The target is the toxin-antitoxin biofilm protein TabA from Verrucomicrobiota. Its site is built from β-strands and neighbouring loops, with hydrophobic side chains interspersed among charged and polar ones.

Target sequence: MAYAAEMLRPGSAAQSRIGLVGLGQTERIELAAGAFALDQAYEPKQRPDGFFESHRRYIDVQVIVAGEELMEVEDISRLTVALPYNPERDFIKYADTAVASVLRMRTGDVAIFYPEDGHMPSLYWRGSGLVRKTVVKVPVA

Starting minibinder, 63 residues: MREVFRVFVPNPRAPEARVERVVRFWLRLRSALDADTLRLLRWRTIRTGGRPVSVFTFAREER

Modelled complex:
């Protein structure tokens, strides 16, 4: 995949471009086959500000381009819906849970979240607190 | 040169073949040549609090 491979290749135009994405901003890139990417830059949030979410129409391929973050994940069958499915945003919000898997994501790591995976991404782990991430949205089919 | 990356798959119902298809689809969005060099080096399960998480280590050769 040229875009994601370019994102991870040092000195590439794609990697340079996400380096210019402003803090708190998201740039949408249209890709082939109905897929798209969200290039993001942010300071990870403290866990009390996080929430579990899921998506029905797309699989998330989350690529850590720079920085480090924690993500929590649990099967949506074990989560309680807090805000019902919003078809315009492809988004469901869930109540917090104390029992979830914790992913320690480093630069270069990838996480794949299917619709059954309720996830709380972008949590502060360590370091400077700046993360650059691309989320590739792949249609479920 | 070889690029190595890890793919975390917390979904226990995602078999290796399904994960590989998604990764290959991701690699093919802009370049078929990169997908042709994708190779699974190892697969392991880690435990980080909740359910176990599969971690796949892939290598990609530069072209």
């Amino acid at each position: 995949m040229a875009y994601a491979a370019e994102m991870l290749r040092p000195g590439s135009a794609a990697q340079s471009r996400i380096g210019l994405v402003g803090l708190g901003q998201t740039e949408r890139i249209e890709l082939a086959a109905g897929a798209f990417a969200l290039d993001q830059a942010y300071e990870p949030k403290q866990r009390p500000d996080g929430f579990f979410e899921s998506h029905r129409r797309y699989i998330d391929v989350q690529v850590i381009v720079a920085g480090e973050e924690l993500m929590e994940v649990e099967d949506i069958s074990r989560l309680t819906v807090a805000l019902p499915y919003n078809p315009e945003r492809d988004f469901i919000k869930y109540a917090d849970t104390a029992v979830a898997s914790v992913l320690r994501m480093r630069t270069g790591d990838v996480a794949i979240f299917y619709p059954e995976d309720g996830h709380m991404p972008s949590l502060y782990w360590r370091g400077s607190g700046l993360v650059r991430k691309t989320v590739v949205k792949v249609p479920v089919a | 040169m070889r690029e190595v990356f890890r793919v975390f798959v917390p979904n226990p119902r995602a078999p290796e073949a399904r994960v590989e298809r998604v990764v290959r689809f991701w690699l093919r969005l802009r370049s078929a040549l990169d997908a042709d060099t994708l190779r699974l080096l190892r697969w392991r399960t880690i435990r980080t609090g909740g359910r176990p998480v599969s971690v796949f280590t892939f290598a990609r050769e530069e072209r």

Every structure and binding effect described here is predicted by computation rather than measured. Each step makes one or two swaps in the template, the best binder so far, and is judged against it.

## Step 1: position 26

With p.Trp26Ala, the design is expected to be an equally good binder. The helix tryptophan lies against target Met1, Ala4 and Leu8, whereas alanine finds no lasting partner. This patch apparently contributes little in the starting pose, and the template keeps tryptophan.

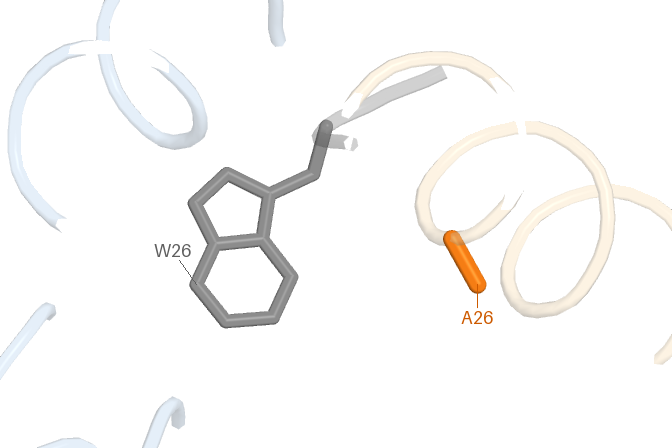
The p.Trp26Ala swap, old binder overlaid on the new pose, with the old side chain gray and the new orange; target residues, blue in close-ups, are too distant to appear. Each close-up shows one of several predicted models, with close polar atoms joined by dashes; the text follows the consensus of the predictions, so the two can differ.

## Step 2: positions 22 and 29

The variant p.Val22Ile + p.Leu29Glu is expected to be a stronger binder. Valine only grazes target Ile112 and Tyr114, while isoleucine, one carbon larger, packs against Ile59 and Ile112. Binder residue 29 leaves target Met1 for Leu31 and hydrogen-bonds to the Ala32 backbone.

The binder shifts, allowing its Arg30 a salt bridge with target Asp39. Fuller packing and a polar anchor plausibly seat the helix better, though their shares cannot be separated. Both swaps enter the template.

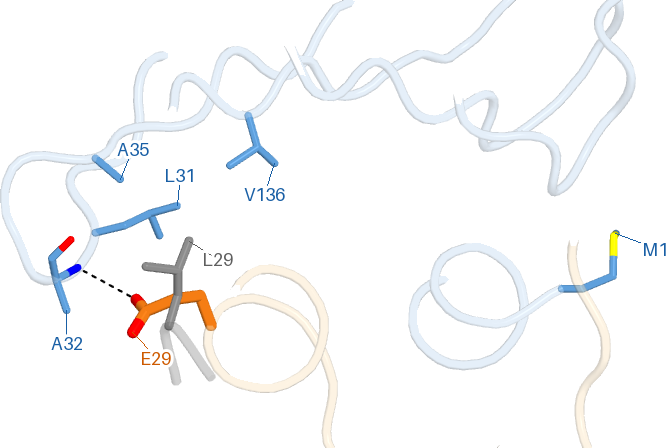
The p.Leu29Glu swap with target Met1, Leu31, Ala32, Ala35 and Val136.

## Step 3: positions 14 and 25

A much weaker binder is expected from p.Ala14Glu + p.Phe25His. In the template, loop residue Ala14 touches target Tyr114, and helix residue Phe25 covers target Ala35 and Val138. Neither replacement holds a contact, and the pose moves. Both swaps put polar groups where nonpolar ones pack, so either could be responsible.

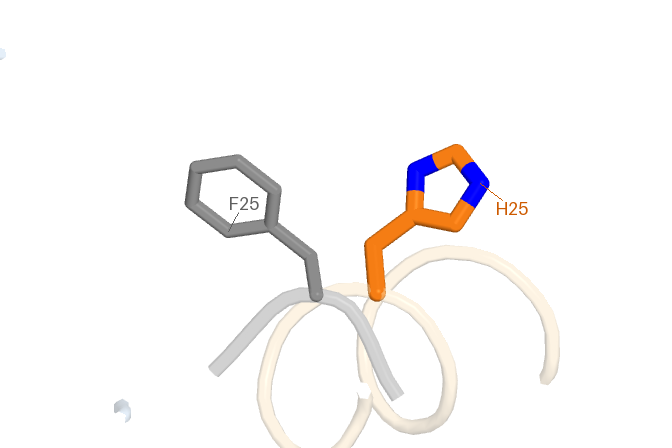
The p.Phe25His swap, old binder overlaid on the new pose, with no target residue near enough to draw.

## Step 4: position 3

The swap p.Glu3Thr is expected to give a weaker binder. Neither side chain steadily engages the target from this first-strand position, so local contacts offer no explanation. Elsewhere, binder Trp26 loses target Val63, and the salt bridge to target Asp39 opens.

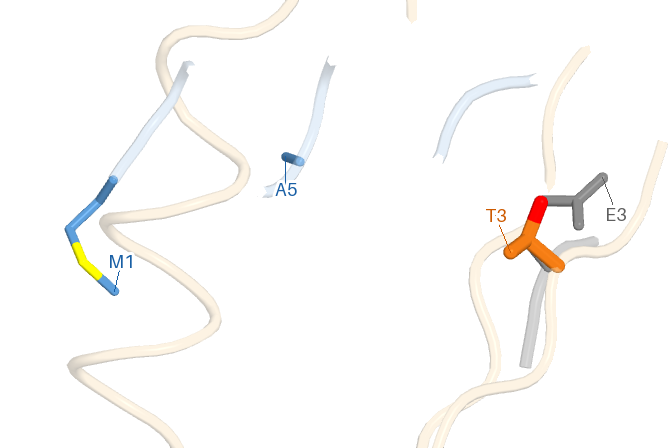
The p.Glu3Thr swap near target Met1 and Ala5.

## Step 5: positions 10 and 18

Carrying p.Pro10Ala + p.Arg18Leu, the design is expected to be a far weaker binder. Alanine retains proline's contacts with target Val73 and Phe113 and adds a backbone hydrogen bond to Ile112; leucine, like arginine, meets target Tyr114. Yet the pose changes, and the helix loses target Ile59, Ala35 and Val138. Proline's rigidity may help orient the helix, but neither swap is tested alone.

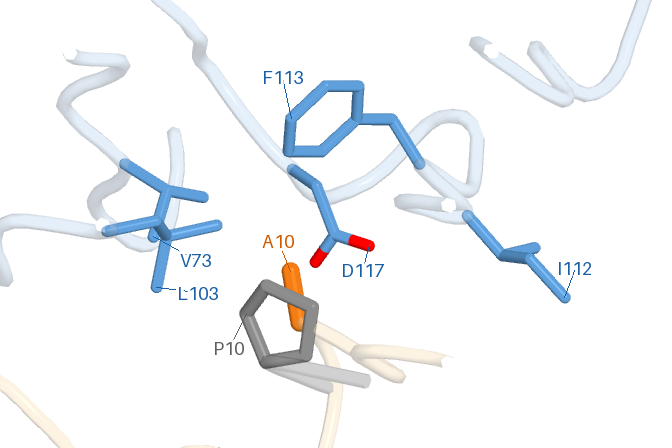
The p.Pro10Ala swap among target Val73, Leu103, Ile112, Phe113 and Asp117.

## Step 6: position 5

After p.Phe5Asp, the binder is expected to be much weaker. Phenylalanine only brushes target Gly108 and Val110, and aspartate's contacts with Leu8 and Gly108 are just as faint. The binder nevertheless moves, giving up packing on target Ile59 and Ala35. A carboxylate, costly to strip of water, may be poorly suited to this largely nonpolar spot.

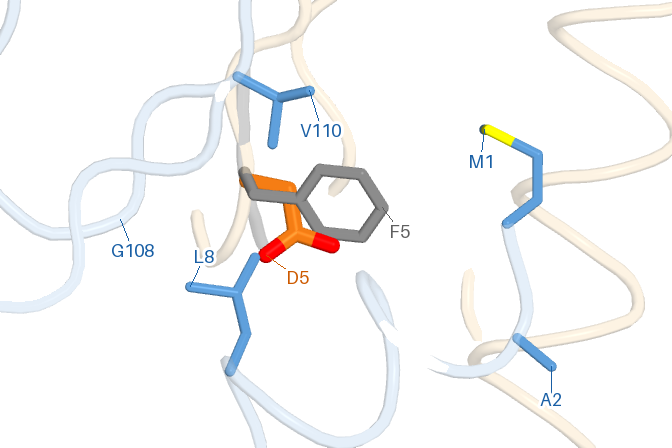
The p.Phe5Asp swap with target Leu8, Gly108 and Val110.

## Step 7: position 43

The p.Trp43Arg variant is expected to be a stronger binder. This second-strand position has no persistent target contact before or after, leaving the gain unexplained by the interface. Arginine may simply suit the binder's own surface better. It joins the template.

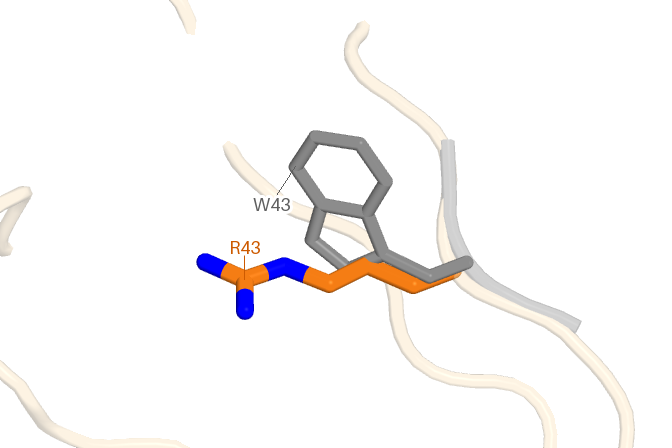
The p.Trp43Arg swap, with no target residue within drawing distance.

## Step 8: position 7

With p.Val7Ile, a far weaker binder is expected. Both side chains reach from the first strand to target Val110 and Ile112, but with isoleucine the pose shifts and the helix leaves target Ile59, Ala35 and Val138. The same enlargement features in step 2; here there seems to be no room for the extra carbon.

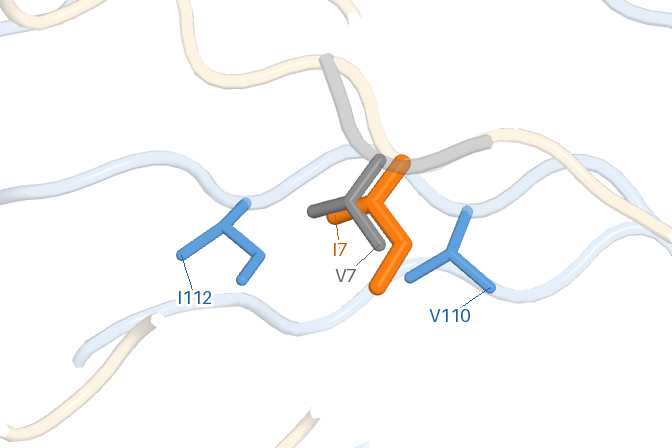
The p.Val7Ile swap against target Val110 and Ile112.

## Step 9: position 60

The swap p.Arg60Ala is expected to yield a stronger binder. Arginine, on the third strand, hydrogen-bonds to the backbone of target Glu6, while alanine makes no stable contact. Binder Arg30 meanwhile gains a hydrogen bond to target Thr134. Holding a long, charged side chain at position 60 may cost more than its bond returns. Alanine is carried forward.

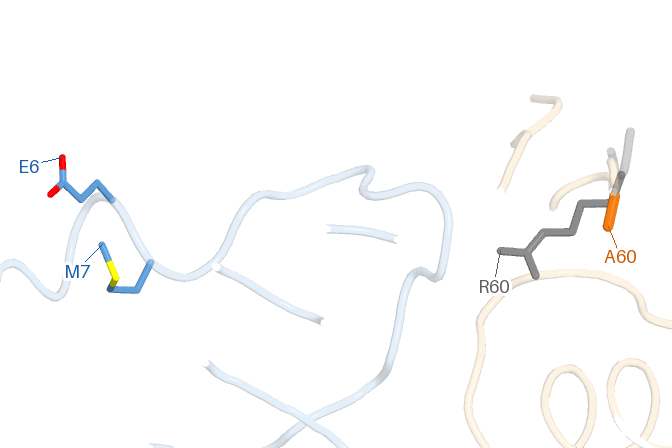
The p.Arg60Ala swap beside target Glu6 and Met7.

## Step 10: positions 29 and 30

The pair p.Glu29Asp + p.Arg30Lys is expected to make a much weaker binder. Glutamate's hold on target Leu31 and Ala32 disappears, as does arginine's network with target Arg17, Leu31, Asp39 and Thr134. In the altered pose, lysine merely skims target Glu6. Both charges are conserved, which suggests that reach and hydrogen-bond geometry matter at one or both positions.

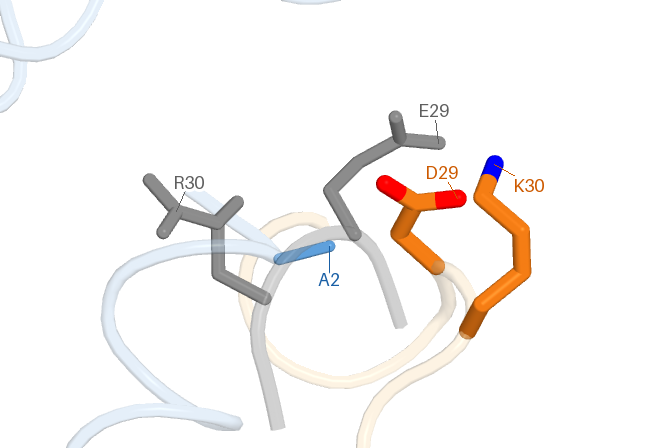
The p.Glu29Asp + p.Arg30Lys swaps, old binder overlaid on the new pose, near target Ala2.

## Step 11: position 3

A binder of about the same strength is expected from p.Glu3Ser. Glutamate now rests on target Ala13 and Gln15, hydrogen-bonding to the latter, and serine gives up these contacts. They appear dispensable, and the template stays as it is.

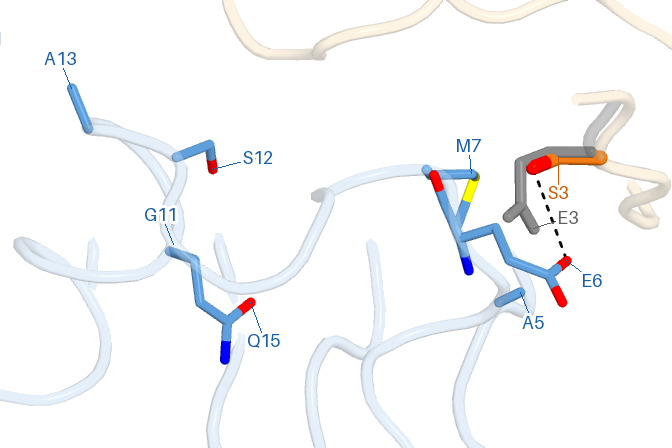
The p.Glu3Ser swap near target Gly11, Ser12, Ala13 and Gln15.

## Step 12: positions 11 and 30

The design with p.Asn11Leu + p.Arg30Tyr is expected to be a far weaker binder. Leucine forfeits the loop asparagine's packing on target Tyr114 and Asp117 and its hydrogen bond to Glu116. Tyrosine lies against target Tyr3, Leu31, Ala37 and Thr134, but loses the bonds to Arg17 and replaces the Asp39 salt bridge with a hydrogen bond. Lost loop polarity, the bulky ring or both could account for the result.

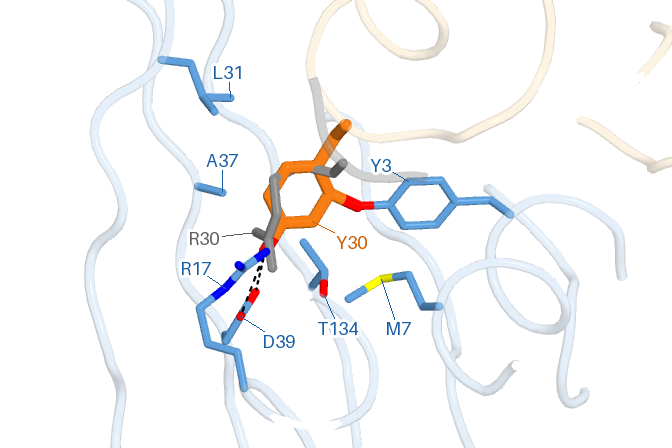
The p.Arg30Tyr swap among target Tyr3, Arg17, Leu31, Ala37, Asp39 and Thr134.

## Step 13: position 11

With p.Asn11Ser, the binder is expected to be neither stronger nor weaker. Serine lets go of target Asp117 but preserves the Tyr114 contact and the Glu116 hydrogen bond. A small polar side chain seems sufficient, though the template retains asparagine.

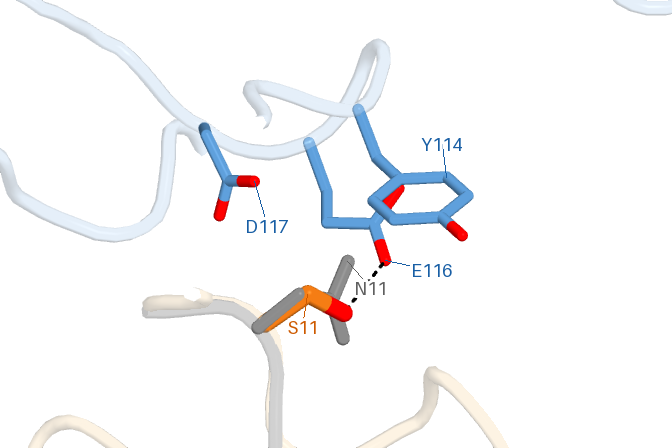
The p.Asn11Ser swap with target Tyr114, Glu116 and Asp117.

## Step 14: position 30

The p.Arg30His variant is expected to be a comparable binder. Histidine hydrogen-bonds to target Arg17 and Asp39 and nestles against Ile29, Ala37 and Thr134. These contacts may compensate for arginine's lost salt bridge. The swap is not adopted.

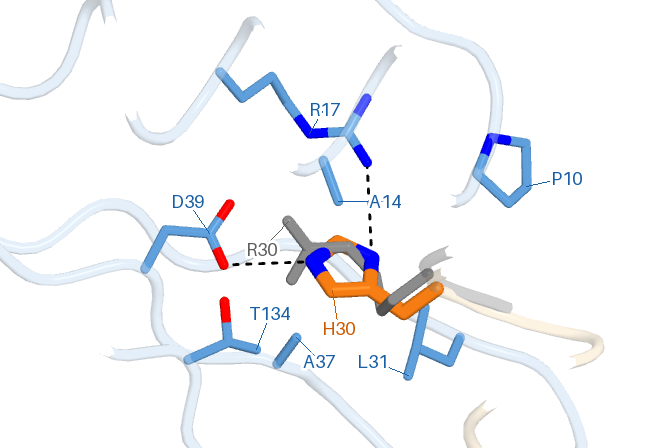
The p.Arg30His swap among target Arg17, Ala37, Asp39 and Thr134.

## Step 15: position 22

Expected binding is essentially unchanged by p.Ile22Leu. Leucine keeps isoleucine's contact with target Ile59 and also reaches Ile112 and Val138. Either isomer appears to fill this hydrophobic patch adequately, and isoleucine stays.

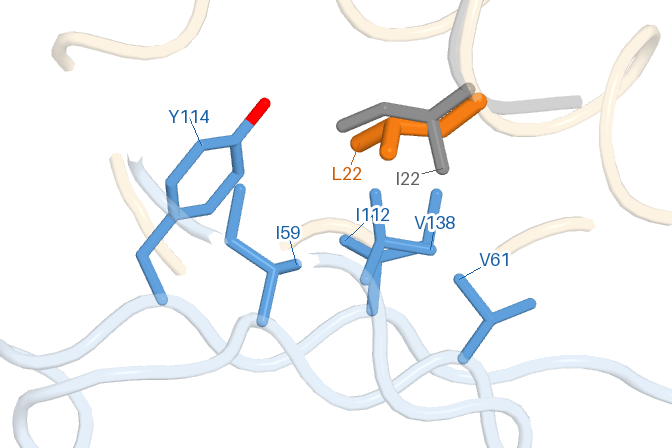
The p.Ile22Leu swap with target Ile59, Val61, Ile112, Tyr114 and Val138.

## Step 16: positions 3 and 30

A weaker binder is expected from p.Glu3Asp + p.Arg30Gly. Aspartate drops the contacts with target Ala13 and Gln15, glycine abandons the network around target Asp39, and the pose shifts. Glycine's flexibility may loosen the helix, although step 4 cautions against dismissing position 3.

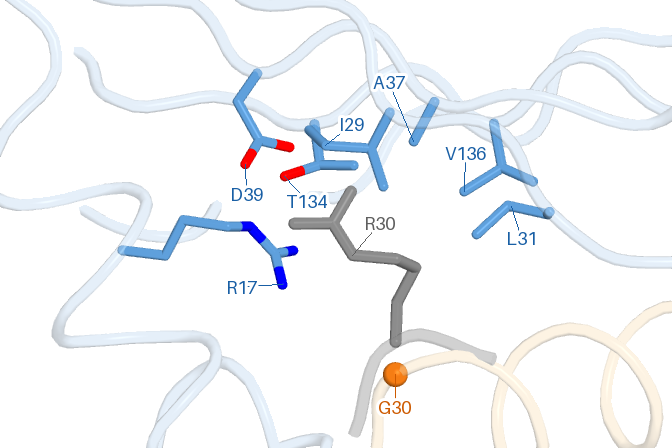
The p.Arg30Gly swap with target Arg17, Leu31, Asp39 and Thr134.

## Step 17: positions 6 and 30

The combination p.Arg6Leu + p.Arg30Ser is expected to give a similarly strong binder. Leucine keeps the backbone hydrogen bond to target Val110, shedding both a salt bridge with Asp109 and a potential repulsion from Arg106, effects that may cancel. Serine loses target Asp39 but still hydrogen-bonds to Arg17. Neither swap is retained.

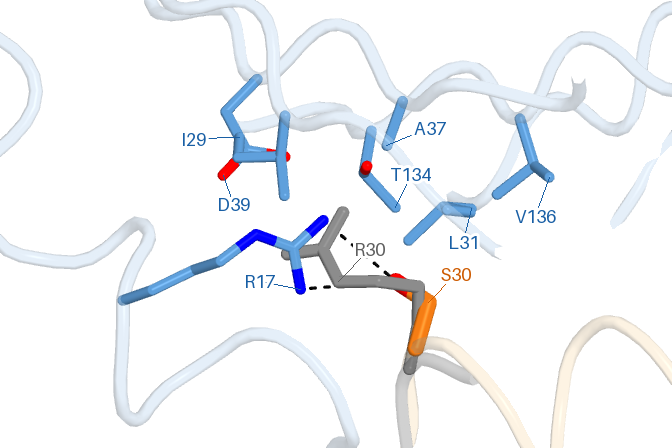
The p.Arg30Ser swap with target Arg17, Leu31, Asp39 and Thr134.

## What the target asks of a binder

The best design is the template from step 9, carrying p.Val22Ile + p.Leu29Glu + p.Trp43Arg + p.Arg60Ala. It is expected to be a much stronger binder than the starting design.

Final sequence: MREVFRVFVPNPRAPEARVERIVRFWLRERSALDADTLRLLRRRTIRTGGRPVSVFTFAAEER

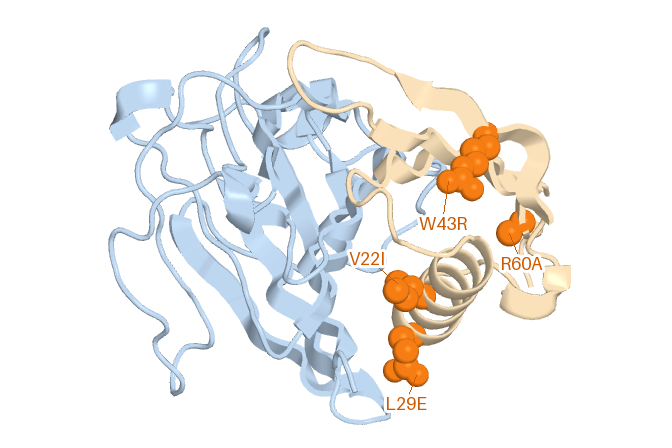
The final complex, target pale blue and binder pale orange, with side chains that differ from the start as orange spheres.

The predictions favor a binder strand whose residues 6 and 8 pair with the backbone of target Val110 and Ile112. Compact Val7 fits against those same target residues, Phe8 covers target Leu103 and Met105, and Pro10 meets target Val73 and Phe113. At binder position 11, asparagine or serine supplies a hydrogen bond to target Glu116.

On the helix, they favor isoleucine or leucine at 22 against target Ile59, phenylalanine at 25 over target Ala35 and Val138, and glutamate at 29 reaching the target Ala32 backbone. Position 30 accepts arginine, histidine or, alongside another swap, serine, all of which hydrogen-bond to target Arg17. Away from direct contact, the binder does better with arginine at 43 and alanine at 60.

The predictions disfavor aspartate at binder position 5, isoleucine at 7 and, less sharply, threonine at 3. Paired swaps also suggest caution about polar residues at 14 and 25, removing Pro10, leucine at 11, shortening Glu29, and lysine, tyrosine or glycine at 30. Most large predicted losses accompany a change of pose, so even a conservative swap is best judged by whether strand and helix stay seated together.